Target, a lipocalin/cytosolic fatty-acid binding domain-containing protein from Rhodobacterales: MPAAIALVLAGCGGPGTEDGLRDPEGRISSQTNVTGARLDGNWHIRVGWPGTPNLSGTLRIAQAGNGLTLTGSAPEGTVQANLAPLGNGRFRASGSPAFGDSALWVLWMDADDRTAAIGTPDGRFGWIMDRTATGGADRITAATEIMEWMGYDLSRSKETSQ

Starting binder, a nanobody: EVQLVESGGGLVQPGGSLRLSCTASGMDTSNAAMGWYRQAPGNQRELAATILGDVLTKYADSVKGRFTISRDKNTVYLQMNSLKPEDTAVYYCHLEDYGGSIGIPEYWGQGTQVTVSS

In silico complex, binder last:
């Protein structure tokens, strides 16, 4: 095999699309009854998939007009994004390089608004967040199973030590 | 008070078809996975097929291409085509509730016998 083909594979953006966390043609659904009000407040990231913005374990979601703001801390500084509602537990991100213009879907939210599973149809990121930094093993397990149902590879996830 | 009521089992020749149904009552199923496990004599129960919501499906390798699961709200259907003697088992409707406040409760139907014999 010519070395040029190997160099193309090693340097091409094809593998550099850090293969998505799920097949974007695979089926995915969102929890349609999740409004911005249910998301309001502070959240601790409990499980993350690669490509998820490197937030320092917490983020804050706040209602702002018709949409939401998402604020978090990363090693490189504060992450802020606007989330425009698309309905059915779906939002469009803007105002942050960390999220670009990704669709953020609430894939599942625990009945008492304690745990949420977040993903995207194109598989750019995914995480599980909870109102608390520890505990709630049953709802973290439920969220994790939902992420797998939505096509996320559990072996690529990392639990966040608090 | 949660009930899973199954129907559609029976005796069929190899190559034949059967359609199972299961209706859940006594709960909101919008955030539930519903499906079928099967158990042949002397074996452990094993997954045959399950569906979360109405579009996200999982199948055992042994039934892929022959079984199709579908769902209309609180009723799940299993279309079983090209049946083989090794499909002979009691088929149990199964529900996992992701919509509750505590854990992931599981519920089971009474089972319906499927027998594939010449």
């Amino acid at each position: 095999m010519p070395a040029a083909i190997a160099l193309v594979l090693a340097g091409c953006g094809g593998p550099g699309t850090e293969d998505g966390l799920r097949d974007p043609e695979g089926r995915i659904s969102s929890q349609t009854n999740v409004t911005g009000a249910r998301l309001d407040g502070n959240w601790h990231i409990r499980v993350g998939w690669p490509g998820t913005p490197n937030l320092s374990g917490t983020l804050r979601i706040a209602q702002a007009g018709n949409g939401l703001t998402l604020t978090g801390s990363a090693p490189e500084g504060t992450v802020q994004a606007n989330l425009a509602p698309l309905g059915n537990g779906r939002f469009r991100a803007s105002g942050s390089p960390a999220f670009g213009d990704s669709a953020l879907w609430v894939l599942w939210m625990d009945a008492d608004d304690r745990t949420a599973a977040i993903g995207t149809p194109d598989g750019r990121f995914g995480w599980i967040m909870d109102r608390t930094a520890t505990g709630g093993a049953d709802r973290i397990t439920a969220a994790t199973e939902i992420m797998e149902w939505m096509g996320y590879d559990l072996s690529r996830s990392k639990e966040t030590s608090q | 008070e949660v009930q899973l009521v199954e129907s559609g089992g029976g005796l069929v020749q190899p190559g034949g078809s059967l359609r199972l149904s299961c209706t859940a009552s006594g709960m909101d199923t919008s955030n539930a996975a519903m499906g079928w496990y099967r158990q042949a004599p002397g074996n452990q129960r094993e997954l045959a097929a399950t569906i979360l919501g109405d579009v996200l499906t999982k199948y055992a390798d042994s039934v892929k291409g022959r079984f199709t699961i579908s769902r209309d709200k609180n009723t799940v259907y299993l279309q079983m085509n090209s049946l083989k003697p090794e499909d002979t088992a009691v088929y149990y409707c199964h529900l996992e509730d992701y919509g509750g406040s505590i854990g992931i409760p599981e519920y089971w139907g009474q089972g319906t016998q499927v027998t594939v014999s010449s």

The site on the target combines a helical stretch from D138 to M150, the strand residue W108, and loops spanning R27 to Q31 and D110 to R114. The binder's CDR2 gathers around target W149, while CDR3 runs between the helix and the loop after W108. Numbering is sequential along each chain and follows no antibody scheme.

All structures and outcomes here come from computation, not experiment. Each mutant is built on, and compared with, the best design so far, called the template.

## Mutant 1: G99A

Would G99A be considered an affinity-maturing change? No, it is predicted to erode affinity, so the template stays. Both glycine and alanine at this CDR3 position only graze target A111, leaving the loss unexplained by contacts. The loop may need glycine's backbone freedom.

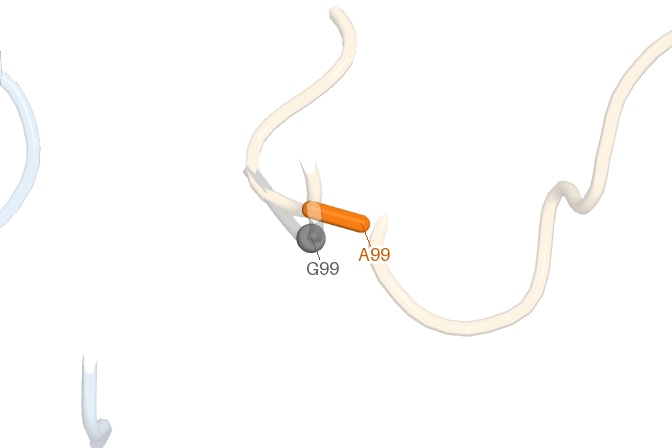
G99A, with the old residue in gray and the new in orange; target residues, blue in close-ups, are too distant to be drawn here. The close-ups each come from a single predicted structure, whose polar contacts are dashed; the text follows the consensus of the predictions, so the two can differ.

## Mutant 2: N31L

What would you expect N31L to do to the strength of binding, if anything? It is predicted to strengthen it. In CDR1, asparagine only brushes target Q31 and W108, whereas leucine settles against Q31. A nonpolar side chain may fit the glutamine's methylene groups better than an amide does. N31L enters the template.

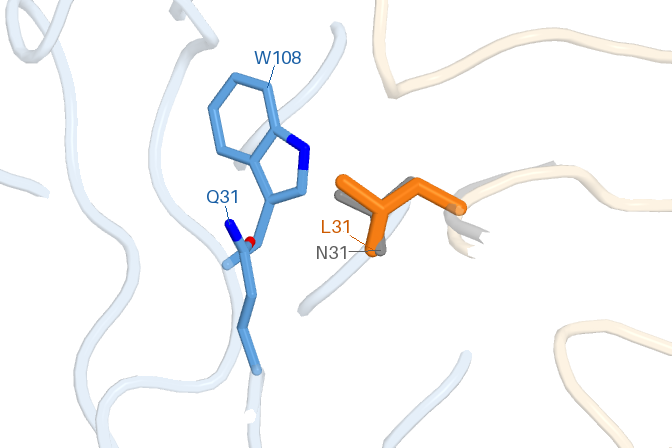
N31L beside target Q31 and W108.

## Mutant 3: T50V and I104V

Is the version with T50V and I104V a better binder than the template? No, it is modelled as a poorer one and is dropped. Valine at CDR2 position 50 still rests on target W149. In CDR3, the shorter V104 keeps target A142 but loses T141, and binder Y98 loses its hydrogen bond to W149. Reduced coverage of the helix may matter, but neither substitution can be blamed alone.

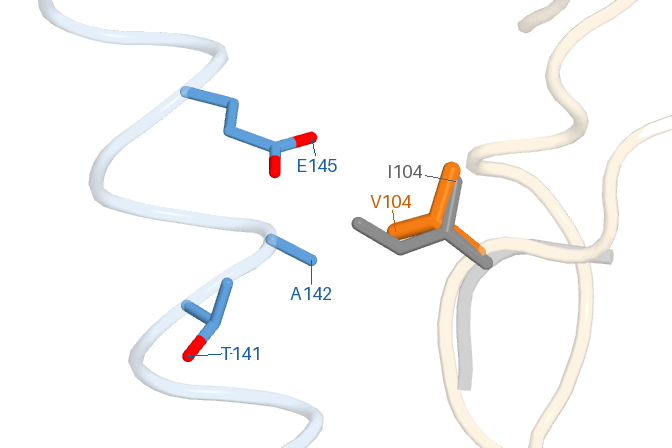
I104V with target T141, A142 and E145.

## Mutant 4: Y98E and I104L

What is the likely effect of Y98E with I104L? A large loss in binding is predicted, and the template stands. Binder Y98 normally lies against target A142, E145 and I146, with hydrogen bonds to E145 and W149 and a backbone one to W108. Binder I104 covers target T141 and A142.

The mutant cannot be placed reliably, so its contacts are unknown. Trading a ring for a negative charge beside E145 is a plausible cause, though I104L may contribute.

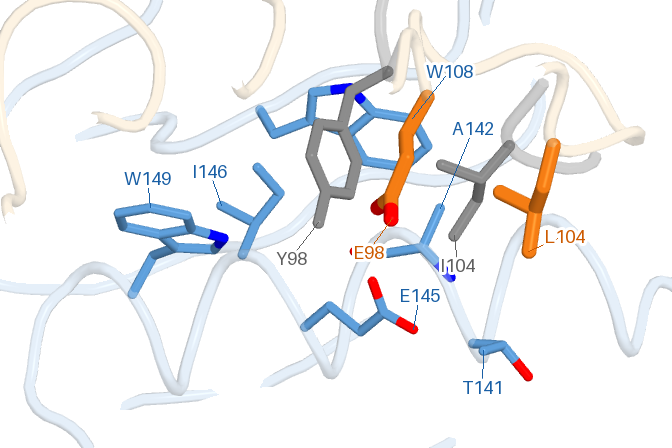
Y98E and I104L laid onto the earlier pose, with target W108, T141, A142, E145, I146 and W149.

## Mutant 5: L56F

Should L56F be avoided? Yes, predicted binding drops, so leucine stays. In CDR2, L56 nestles against target R27, W149 and M150. Phenylalanine keeps these and also reaches I28 and S29. The contacts do not explain the loss: touching more of the target need not mean fitting it better.

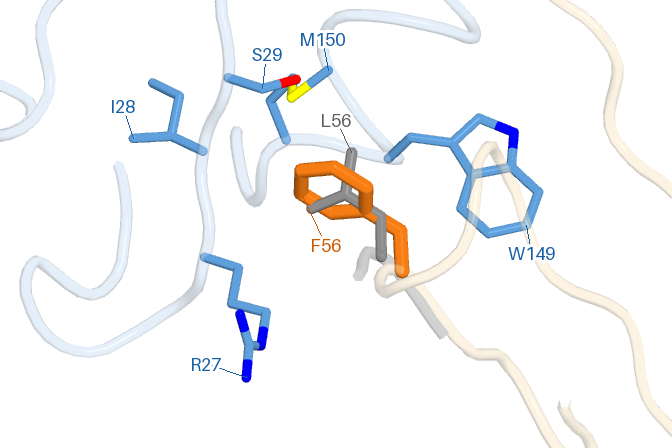
L56F among target R27, I28, S29, W149 and M150.

## Mutant 6: L52V

Would L52V count as an affinity-maturing substitution? No, computed affinity erodes sharply, and it is discarded. L52 of CDR2 leans on target W149, but the mutant binds in a different pose, with V52 against target D122. Leucine's extra reach probably helps hold the original arrangement around W149.

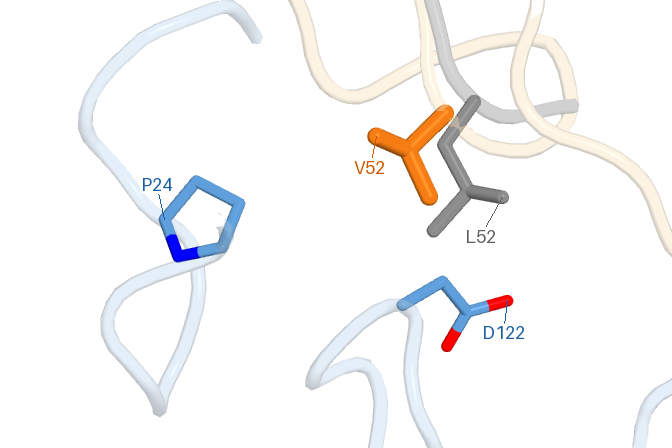
L52V, with the old binder laid onto the new pose near target P24 and D122.

## Mutant 7: E96K and I104Y

What would you expect E96K and I104Y to do to binding, if anything? Together they are predicted to strengthen it, and both join N31L in the template. Binder E96 sits near the like charge of target E145, and lysine turns that repulsion into a salt bridge. Y104 gives up target T141 but keeps A142 and spreads onto W108, D138 and R139.

Elsewhere, binder Y98 gains packing against W108 while losing its hydrogen bond to W149, and binder G100 forms a backbone-to-backbone hydrogen bond with target A111. Both substitutions make chemical sense, but their shares cannot be separated.

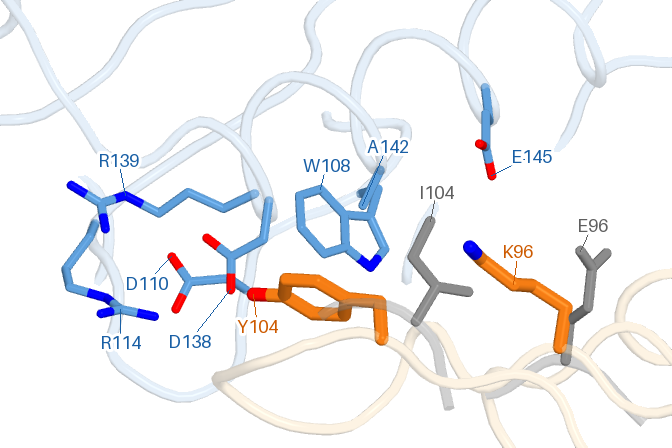
E96K and I104Y with target residues including W108, D138, R139, A142 and E145.

## Mutant 8: Y98M

Is the Y98M version a better binder than the template? No, it is predicted to be far poorer, so tyrosine stays. Methionine keeps the backbone hydrogen bond to target W108 and still meets A142 and I146. It loses the packing against W108 and E145 and the hydrogen bond to E145. Hydrophobicity alone seems unable to replace a broad ring tipped with a hydroxyl.

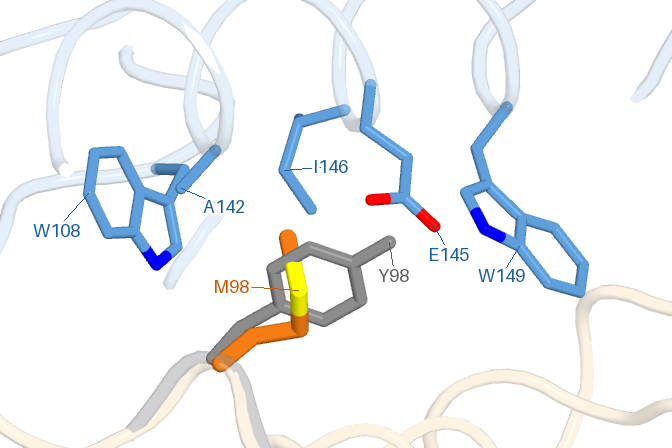
Y98M with target W108, A142, E145, I146 and W149.

## Mutant 9: I102G

What is the likely effect of I102G? No real change in binding is expected, and the template is kept. I102 of CDR3 only skims target D138, and glycine is similarly marginal near D110, R114 and D138. Binder Y104 gains a hydrogen bond to D110 without net benefit. The isoleucine side chain apparently contributes little.

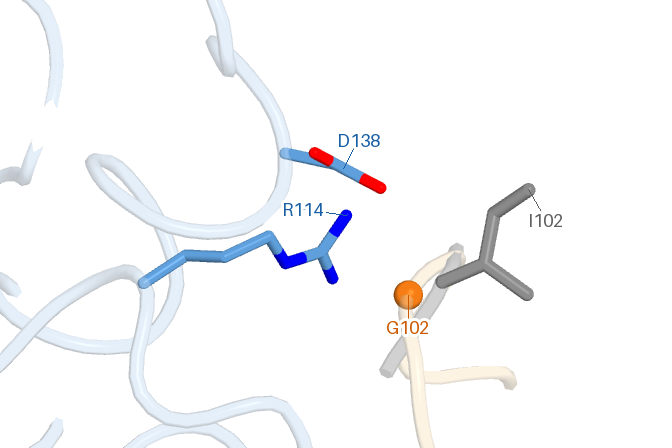
I102G near target R114 and D138.

## Mutant 10: I102Y

Should I102Y be avoided? Not necessarily; it is computed to be neutral, though it is not adopted. Tyrosine makes only glancing contact with target D112, R114 and D138, while binder L56 picks up target I28. Since glycine, isoleucine and tyrosine fare alike, position 102 probably lies outside the working interface.

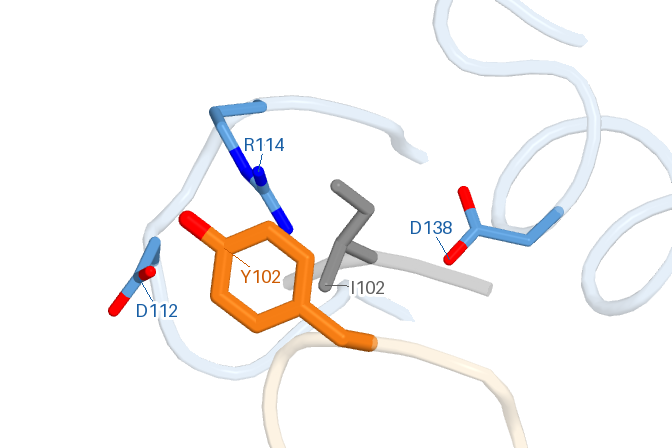
I102Y near target D112, R114 and D138.

## Mutant 11: L56P and G100D

Would L56P with G100D be considered affinity-maturing? No, the pair erodes predicted affinity and is set aside. Proline retains target M150 but lets go of R27 and W149. D100 has no stable target contact, forfeiting glycine's bond to A111, and binder G103 loses its backbone hydrogen bond to target D138.

New contacts do not compensate: binder V55 rests on target R27, binder K58 forms a salt bridge with target E148, and binder Y104 bonds to target D110. Either substitution could distort its loop.

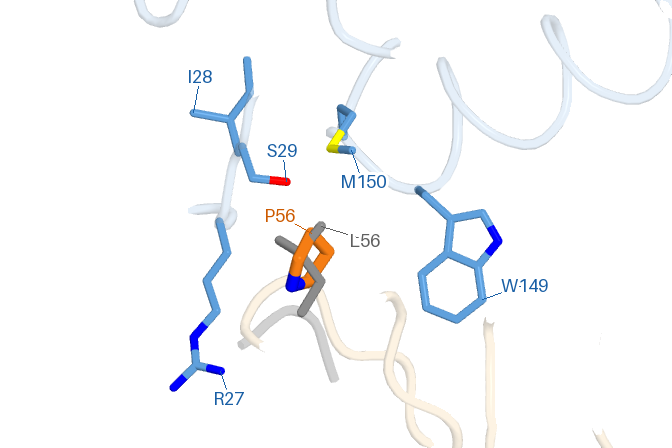
L56P with target R27, I28, S29, W149 and M150.

## Mutant 12: L31I and I51Y

What would you expect L31I and I51Y to do to binding strength? They are predicted to weaken it, and neither is kept. Isoleucine meets target Q31 as leucine does, CDR2 position 51 stays at the fringe of target W149, and binder L52 adds contact with target I146. These contacts do not reveal the cause or which substitution is responsible.

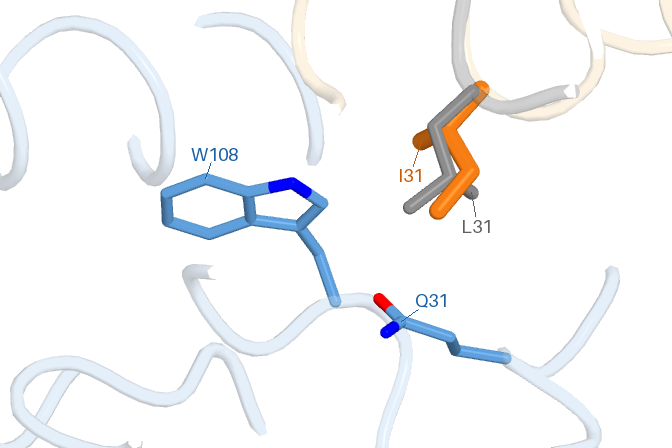
L31I beside target Q31 and W108.

## Mutant 13: L56F and Y98R

Is the version with L56F and Y98R a better binder than the template? No, it is modelled as far poorer and is rejected. F56 again adds target I28 and S29. R98 keeps target I146 and the backbone bond to W108, and forms a salt bridge with E145, but loses the ring's packing against W108, A142 and E145.

Binder K96 loses its own bridge to E145, suggesting that arginine merely displaces it. Binder A33 and G100 lose target W149 and A111 respectively, although binder V55 gains packing with R27 and Y104 a bond to D110. L56F alone costs less on an earlier template, so Y98R probably adds to the damage.

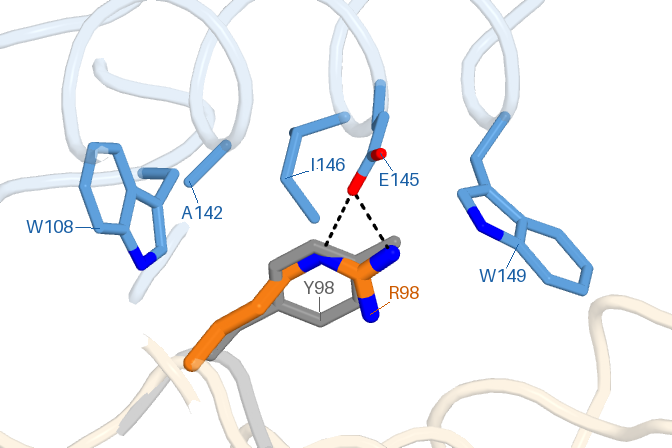
Y98R with target W108, A142, E145, I146 and W149.

## Mutant 14: Y104F

What is the likely effect of Y104F? Predicted binding shows no real change, and tyrosine remains. Phenylalanine covers the same target residues, W108, D138, R139 and A142, which suggests that the ring does the work and the hydroxyl is dispensable.

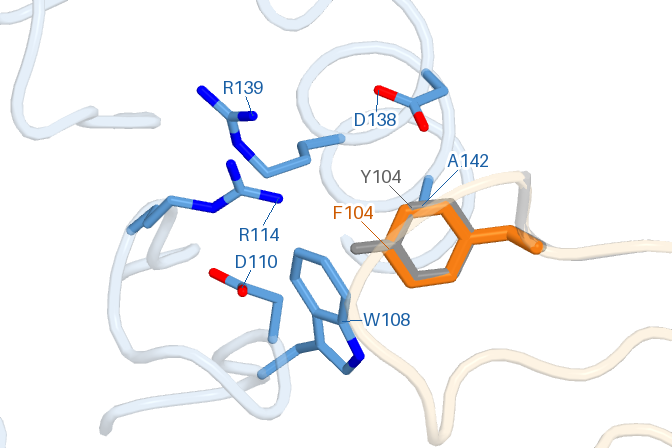
Y104F with target W108, D110, R114, D138, R139 and A142.

## Mutant 15: S101R

Should S101R be avoided? Not necessarily; it is predicted to be neutral, leaving the template unchanged. In CDR3, arginine replaces serine's hydrogen bond to target D112 with a salt bridge and keeps the backbone bond to R114. Binder G100 loses its bond to target A111, which may offset any gain.

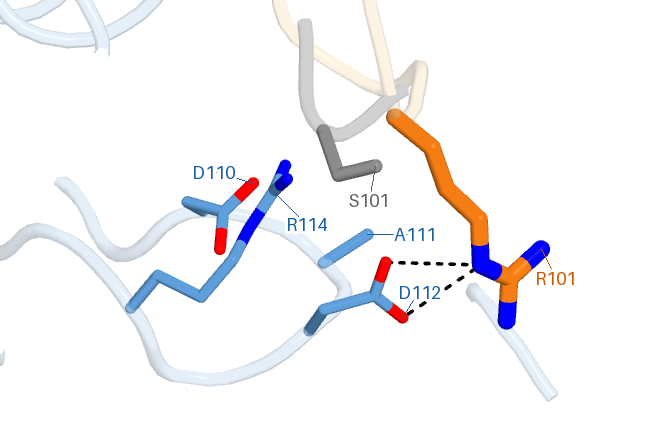
S101R with target D110, A111, D112 and R114.

## Mutant 16: G103A and Y104I

Would G103A with Y104I mature affinity? No, computed affinity falls, and the pair is dropped. A103 loses glycine's backbone hydrogen bond to target D138, and I104 holds A142 without reaching W108, D138 or R139. The bond from binder G100 to target A111 also disappears. Both a stiffer loop and the missing ring could contribute.

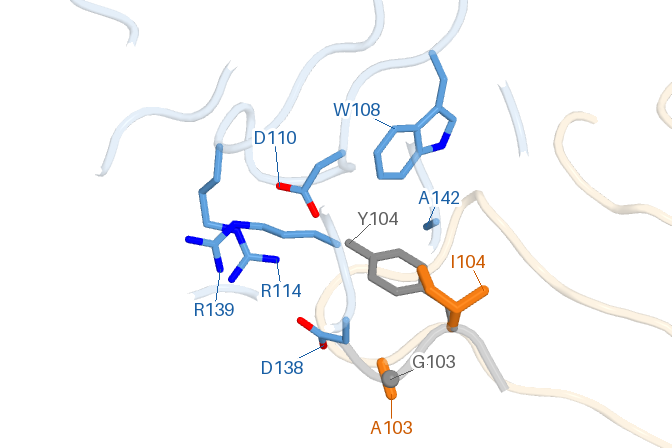
G103A and Y104I with target W108, D110, R114, D138, R139 and A142.

## What the target favors

The best design overall carries N31L, E96K and I104Y. It is predicted to bind far better than the starting nanobody, with a confidently modelled interface.

Its sequence: EVQLVESGGGLVQPGGSLRLSCTASGMDTSLAAMGWYRQAPGNQRELAATILGDVLTKYADSVKGRFTISRDKNTVYLQMNSLKPEDTAVYYCHLKDYGGSIGYPEYWGQGTQVTVSS

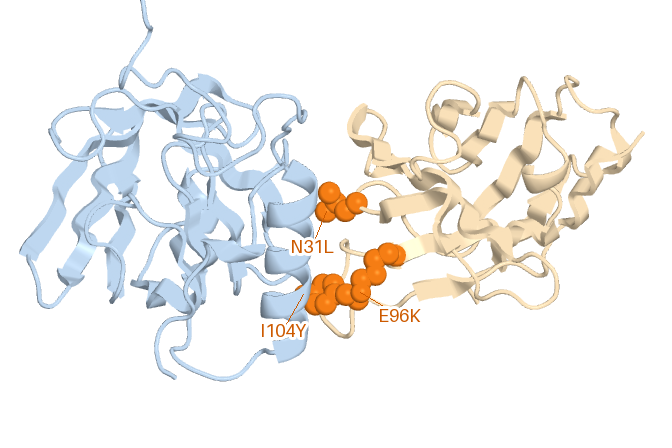
The whole final complex, with the target pale blue, the binder pale orange, and N31L, E96K and I104Y as orange spheres.

The predictions favor a CDR3 that lays aromatic rings against the target's helix and W108. Binder position 98 appears to need tyrosine, as every mutant replacing it fares far worse, while 104 accepts tyrosine or phenylalanine. Alongside that ring, lysine at 96 complements target E145. Leucines are favored at binder positions 52 and 56, around target W149, and at 31, against target Q31. Position 101 accepts serine or arginine, and 102 tolerates very different sizes.

The same predictions argue against shortening binder L52, enlarging L56 to phenylalanine, or replacing G99 with alanine. Less directly, since the evidence comes from paired substitutions, they discourage acidic side chains near target E145, proline at 56, aliphatic residues at 104, and replacing the glycines at 100 and 103.